Shaping a minibinder against ERF4

The target is the Ras modification protein ERF4 from Serpula lacrymans var. lacrymans, or possibly one domain of it. Its site combines a largely helical surface with neighbouring loops and a strand, and it mixes hydrophobic and charged side chains. The binder is a 63-residue miniprotein with two helices. Every structure and binding outcome here comes from computation, and none from experiment.

Target sequence: MQKKARARPLIPKSSYYFGPPAIDSAYGTPPIGQIGVHHPREIVRIERDYSGGELIQFAPTYPLELEGRITPTQFLETINTINEILISAHSIRHSIVYNTLAVLTLQIWRVVMDSHYDKEMKRLQRAIDDLNASIYNPVGLNILWPRRVAFLFLEIEYY

Starting binder sequence: SELRKALLLFKIRVTREDIADAEDYYNRLYNDEDGDPNDMRMAAMEIKKLTKRRAHLKYLLAQ

This is the structural model for those sequences.
Amino acid sequence: MQKKARARPLIPKSSYYFGPPAIDSAYGTPPIGQIGVHHPREIVRIERDYSGGELIQFAPTYPLELEGRITPTQFLETINTINEILISAHSIRHSIVYNTLAVLTLQIWRVVMDSHYDKEMKRLQRAIDDLNASIYNPVGLNILWPRRVAFLFLEIEYY
Amino acid sequence: SELRKALLLFKIRVTREDIADAEDYYNRLYNDEDGDPNDMRMAAMEIKKLTKRRAHLKYLLAQ
Repeated sequence: MQKKARARPLIPKSSYYFGPPAIDSAYGTPPIGQIGVHHPREIVRIERDYSGGELIQFAPTYPLELEGRITPTQFLETINTINEILISAHSIRHSIVYNTLAVLTLQIWRVVMDSHYDKEMKRLQRAIDDLNASIYNPVGLNILWPRRVAFLFLEIEYY
Repeated sequence: SELRKALLLFKIRVTREDIADAEDYYNRLYNDEDGDPNDMRMAAMEIKKLTKRRAHLKYLLAQ
């Protein structure tokens, strides 16, 4: 075998799709395999939302591929949690000492803001780990760490 | 003002981090024998966008 299956770019199938999914699609089937042990059968990619300009955030549109595994409400809460942390990581206004640091030297601003960014990245990792453990892994889904793909997508493995 | 300069310096630093992430992703795709060329193109375009953003922020800082 010269080629391996790769995560395919996925266009969410909307209510306008009239035919069955591709014959090799796993969507709508029960979970198969163990997360971390076996390969996922599909990867759902959530696109970046560029409507906020240069803010890193992901689109809140529920991908229909996830129907039957998580609800649209669970998905929206996931995206809102991830987006809030990403916006906070890139925003000075969420700093607890922002107004005090405005009168300090630029060197102190740099140290405080780098520490804030690192702290928010750790917070994001914990939030994703908690979402996976409580909501996604039990139903055969696994959220991948988006920094590995430079936050170009939020990827969800579908087992 | 000093606040404006501090905000611009923060944005430049975060943009630098974003560029590093995109370059790391591009390099992993480049080294992957089965890497998707479309993903490589997207990573290269992101690097270009972020580099332009950094240059613009540096221009604003210099004013």

The binder's first helix runs from the target's Tyr98 and Trp109, past Met113 and Asp114, to the stretch from Arg147 to Leu152. Its second helix lies against the target's Arg45, Arg48, Glu54, Leu152 and Phe153. Each design alters the working design, meaning the best one so far, and is compared with it. Changes always refer to binder residues.

Given Tyr25→His, the model expects greatly diminished binding. Tyr25, in the first helix, rests against the target's Val149, Ala150 and Leu152, whereas the histidine variant cannot be placed reliably on the target. A smaller, more polar ring probably covers this hydrophobic patch poorly, and tyrosine stays.

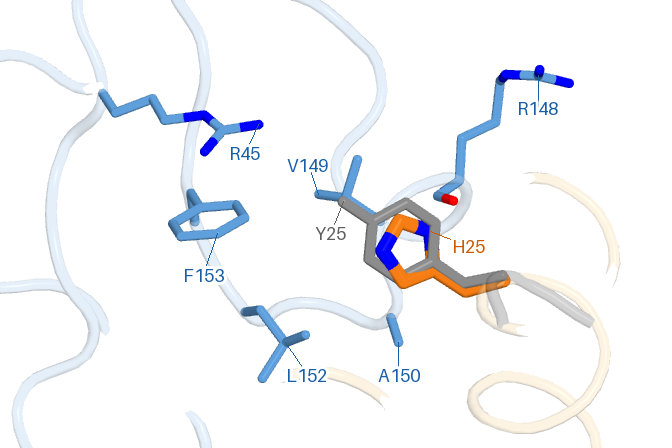
Tyr25→His laid onto the earlier pose by the target's Val149, Ala150 and Leu152, with the old side chain gray, the new one orange and target residues blue. Dashes in these pictures mark polar contacts in a single prediction; the text counts only contacts that most of the models share.

Predicted binding strength for the Arg13→Glu variant seems level with the working design. Arg13, in the first helix, forms a salt bridge with the target's Asp114 but sits near the like-charged Arg110. Glutamate lies against the target's Met113 and has its own like-charged neighbour in Asp114. The gains and losses may cancel, and arginine is retained.

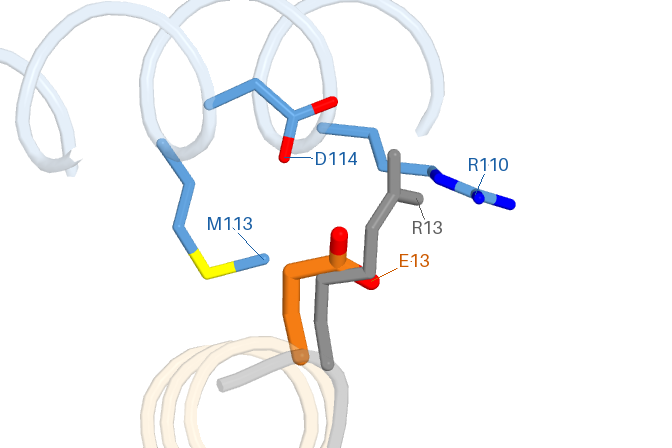
Arg13→Glu near the target's Arg110, Met113 and Asp114.

With Tyr25→Glu and Arg28→Glu, modelled binding comes out much weaker. Besides the tyrosine's packing, the pair removes an arginine that leans on the target's Arg148 and hydrogen-bonds to its backbone, despite their shared charge. No dependable pose emerges, and this design cannot divide the blame between the changes. Both are dropped.

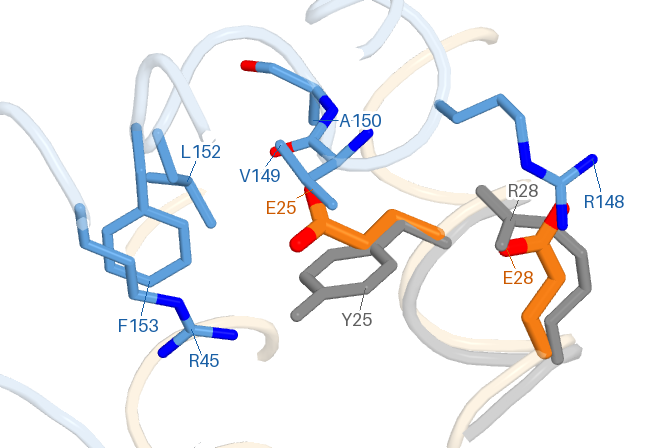
Tyr25→Glu and Arg28→Glu laid onto the earlier pose by the target's Arg148, Val149 and Leu152.

The binder with Glu46→Lys is predicted to be a far weaker hit. Glu46, in the second helix, pairs with the target's Arg48 and touches Leu152. Lysine would bring a positive charge up to that arginine, which may be why the model finds no settled complex. The change is rejected.

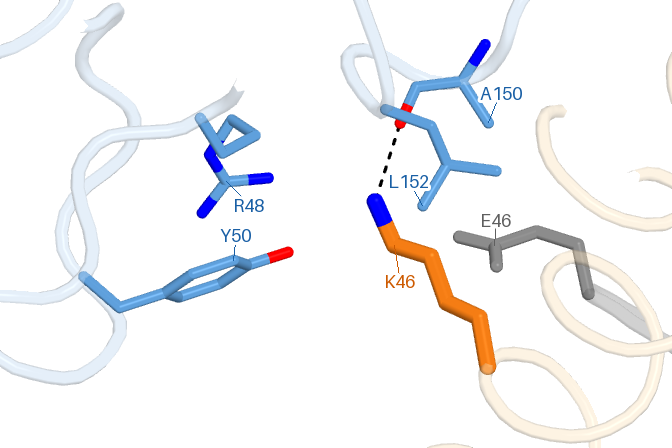
Glu46→Lys near the target's Arg48 and Leu152.

The computed interaction between the target and the Arg13→Ala variant suffers badly. The contact with the target's Asp114 goes, and the binder's placement becomes uncertain. Because glutamate is tolerated here, the lost salt bridge alone is an unlikely explanation. The position may need a side chain long enough to reach the target, so Arg13 remains.

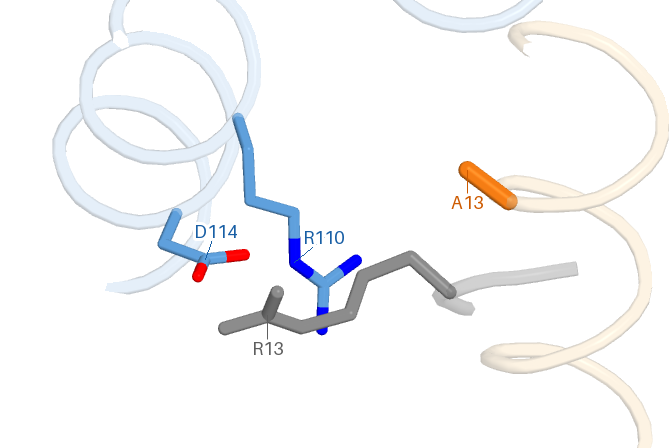
Arg13→Ala near the target's Arg110 and Asp114.

The Ala43→Val variant looks, in the model, like a better binder than the working design. Ala43, in the second helix, only grazes the target's Leu152, while valine fits against it. The extra methyl groups plausibly fill a small hydrophobic gap. This becomes the working design.

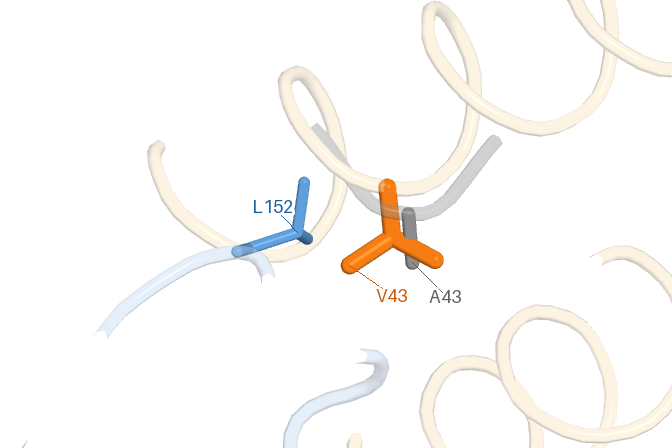
Ala43→Val beside the target's Leu152.

Given Asp21→Val and Tyr25→Gln, expected binding is sharply reduced. Asp21, in the first helix, forms a salt bridge with the target's Arg147 and touches Ala150. Valine cannot pair with a charge, and glutamine lacks the tyrosine's broad ring. Either loss could account for the absence of a reliable pose, and neither change is kept.

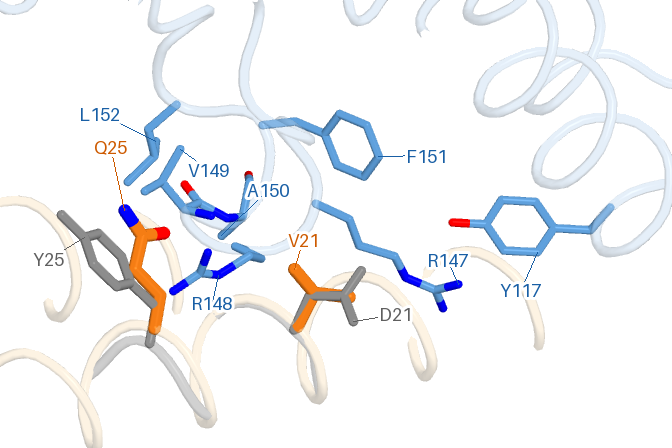
Asp21→Val and Tyr25→Gln laid onto the earlier pose by the target's Arg147, Ala150 and Leu152.

Binding strength for the variant with Lys11→Ile and Tyr25→Arg is predicted to be far lower. Lys11, in the first helix, merely brushes the target's His90, while the arginine would bring charge to the hydrophobic patch that Tyr25 covers. The complex is too uncertain to interpret. Earlier results make position 25 the likelier cause, though the isoleucine is not tested alone, and both changes are discarded.

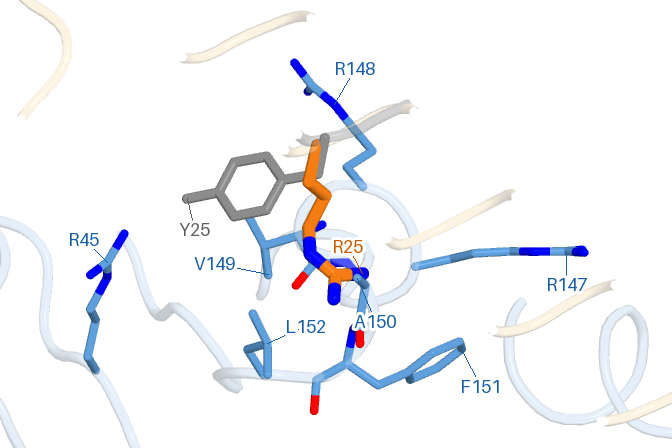
Tyr25→Arg laid onto the earlier pose by the target's Arg148, Val149 and Leu152.

With Glu17→Met and Tyr25→Trp, computed binding comes out weaker. Methionine keeps the first helix in contact with the target's Tyr117 but gives up the glutamate's salt bridge to Arg147. Tryptophan holds on to the target's Val149 and loses Ala150 and Leu152. Elsewhere, a salt bridge from the binder's Arg13 to the target's Asp118 disappears. A large aromatic ring appears compatible with docking, but the two changes' costs cannot be separated, and the working design stands.

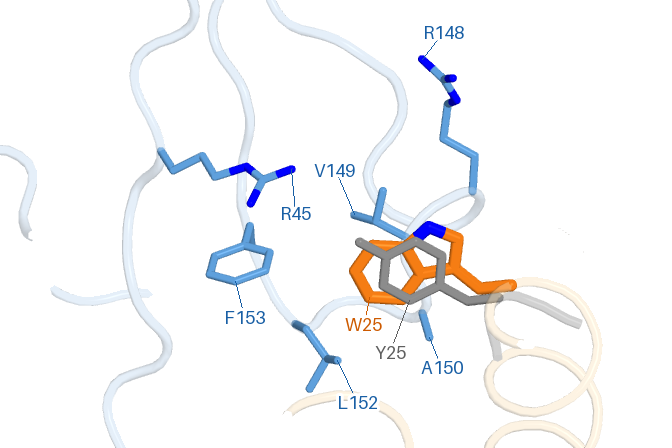
Tyr25→Trp near the target's Val149, Ala150 and Leu152.

The binder with Ala22→Tyr is a much weaker hit in the prediction. Ala22, in the first helix, makes only glancing contact with the target's Ala150, and the tyrosine variant has no trustworthy pose. There may simply be no room for a ring, so alanine stays.

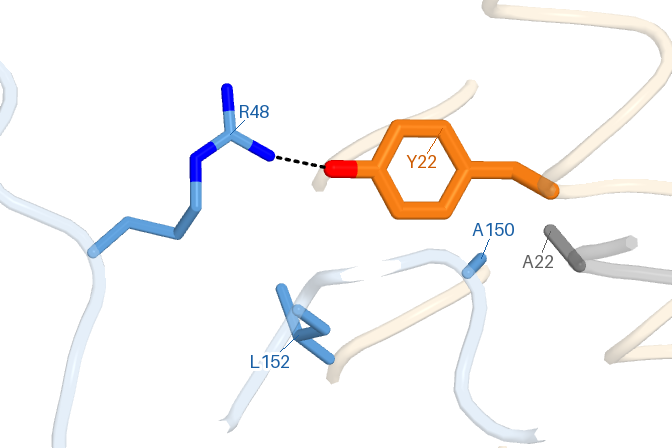
Ala22→Tyr near the target's Arg48, Ala150 and Leu152.

The modelled interaction between the target and the Leu3→Met variant suffers. Leu3, at the start of the first helix, lies against the target's Trp109, but methionine makes no lasting contact. Its more flexible chain may settle less readily, and the change is set aside.

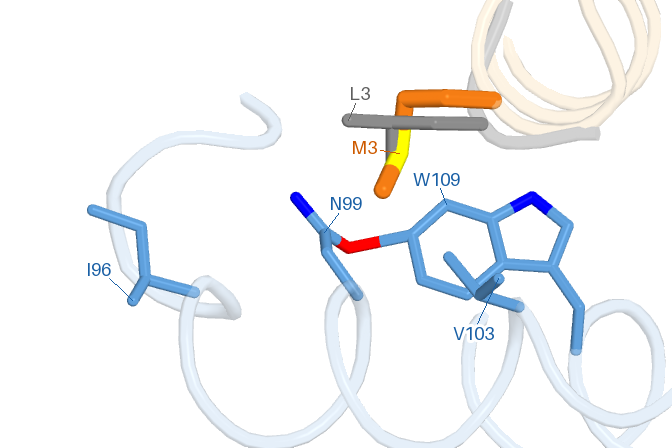
Leu3→Met near the target's Ile96, Val103 and Trp109.

The Tyr25→Glu variant looks like a far worse binder in the model. Packing on the target's Val149, Ala150 and Leu152 again gives way to an unresolved complex, this time with the binder's Arg28 intact. The glutamate is therefore damaging by itself, probably because a carboxylate suits this hydrophobic surface poorly. Tyr25 is retained.

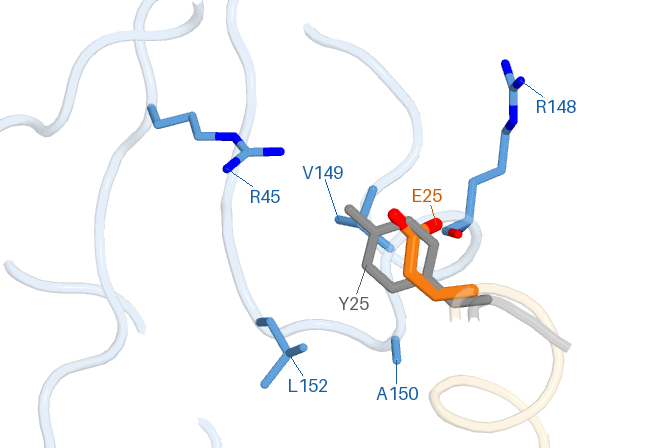
Tyr25→Glu laid onto the earlier pose by the target's Val149, Ala150 and Leu152.

Given Phe10→Leu, the model expects diminished binding. Phe10, in the first helix, touches the target's Ile92, Met113 and His116. Leucine reaches only Met113, and the binder shifts position. Being hydrophobic is apparently not enough without the ring's breadth, so phenylalanine stays.

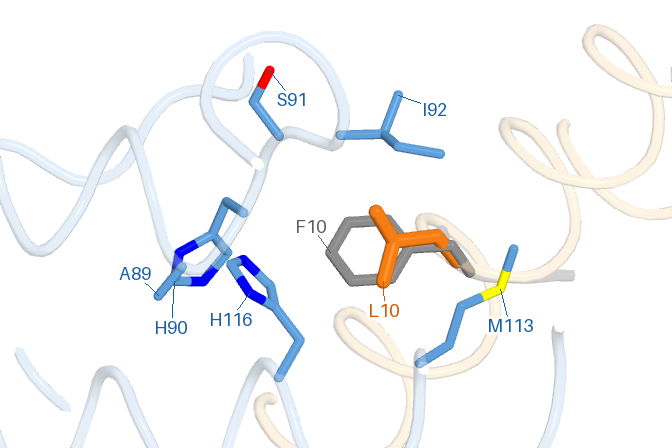
Phe10→Leu near the target's Ile92, Met113 and His116.

Predicted binding strength for the variant with Asp34→Asn and Glu46→Tyr seems higher. Position 34 lies in the binder's loop, and although it pairs with the target's Arg6 in the starting model, neither residue makes a stable contact in this comparison. Tyr46 gives up the salt bridge to the target's Arg48 while staying on Leu152, which the binder's Met42 now also touches. Better hydrophobic cover is a plausible reason, but neither change is isolated. The salt bridge looks dispensable, suggesting that lysine's earlier trouble lies in its positive charge. Both changes enter the working design.

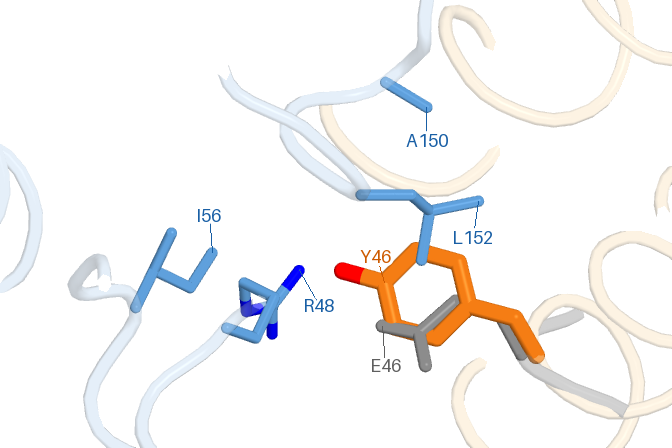
Glu46→Tyr near the target's Arg48 and Leu152.

With Leu3→Pro, predicted binding comes out stronger. In the current model Leu3 touches the target's Tyr98, and proline reaches both Tyr98 and Leu101. The binder also gains a backbone hydrogen bond between its Ala6 and the target's Trp109, and its Leu9 meets the target's Met113. Proline is often tolerated in a helix's first turn, and its compact, rigid ring may seat this end better than leucine or methionine does. It is carried forward.

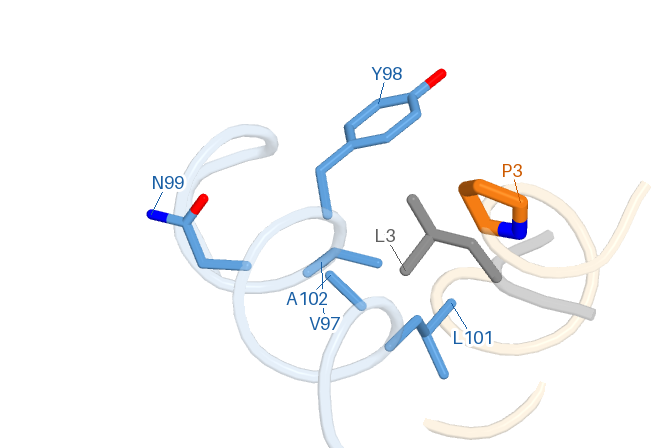
Leu3→Pro near the target's Tyr98 and Leu101.

The binder with Glu17→Gln is computed to be a weaker hit. Glutamine still lies on the target's Tyr117 but loses the salt bridge to Arg147. The binder's Val14 also leaves Tyr117, and its Arg13 comes close to the target's like-charged Arg110. Since glutamine and glutamate are nearly the same shape, the negative charge seems to matter, which also fits the earlier methionine result. Glu17 stays.

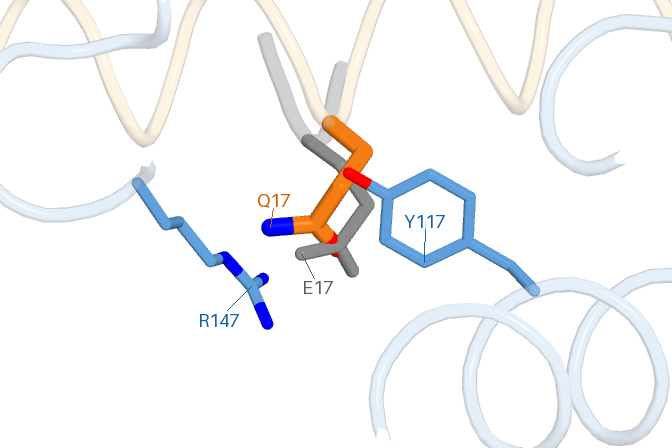
Glu17→Gln near the target's Tyr117 and Arg147.

The predicted interaction between the target and the Phe10→Thr variant suffers severely. Here Phe10 spans the target's His90, Ser91, Ile92, Met113 and His116, whereas threonine keeps only Met113 and hydrogen-bonds to Asp114. The binder shifts, undoing the contacts of its Pro3, Ala6 and Leu7 with the target's Leu101, Trp109 and His94 respectively. Its Leu7 now meets the target's Ile92, and its Arg13 bonds to the backbone of the target's Asp114, but these gains evidently cannot replace the ring. Phenylalanine is kept.

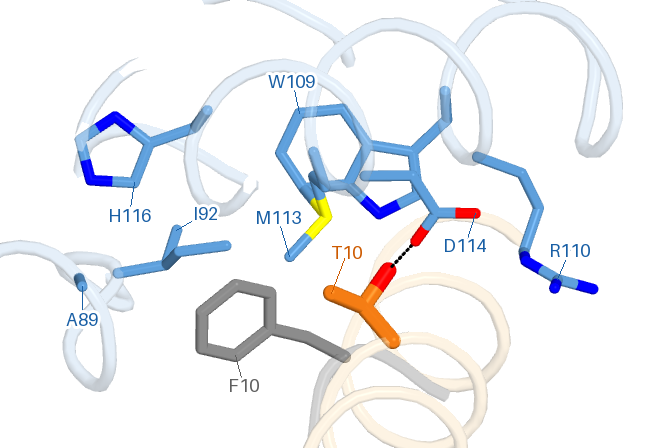
Phe10→Thr near the target's Ile92, Met113, Asp114 and His116.

The best design overall carries Leu3→Pro, Asp34→Asn, Ala43→Val and Glu46→Tyr. It is predicted to bind far better than the starting design, and its interface is modelled with confidence.

Final binder sequence: SEPRKALLLFKIRVTREDIADAEDYYNRLYNDENGDPNDMRMVAMYIKKLTKRRAHLKYLLAQ

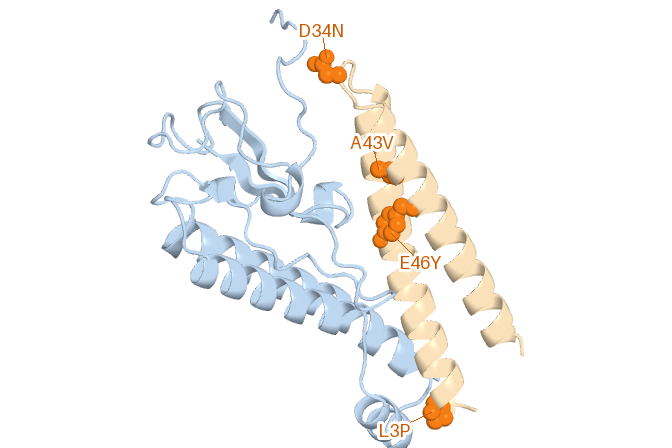
The final complex, with the target pale blue, the binder pale orange and the side chains that differ from the start as orange spheres.

Against this target, the predictions favor two aromatic anchors on the binder's first helix: phenylalanine at 10, between the target's Ile92, Met113 and His116, and tyrosine at 25, on its Val149 and Leu152. Between them, they favor acidic residues facing the target's Arg147, clearly at 17 and more tentatively at 21. Position 13 appears to need length more than a particular charge, and proline suits position 3, beside the target's Tyr98 and Leu101. On the second helix, the models prefer hydrophobic cover for the target's Leu152, from valine at 43 and probably tyrosine at 46, whose benefit is seen only together with asparagine at 34.

The predictions argue against smaller side chains at binder position 10, polar or charged replacements at 25, a bulky ring at 22, alanine at 13, methionine at 3, a neutral residue at 17, and a positive charge at 46 facing the target's Arg48.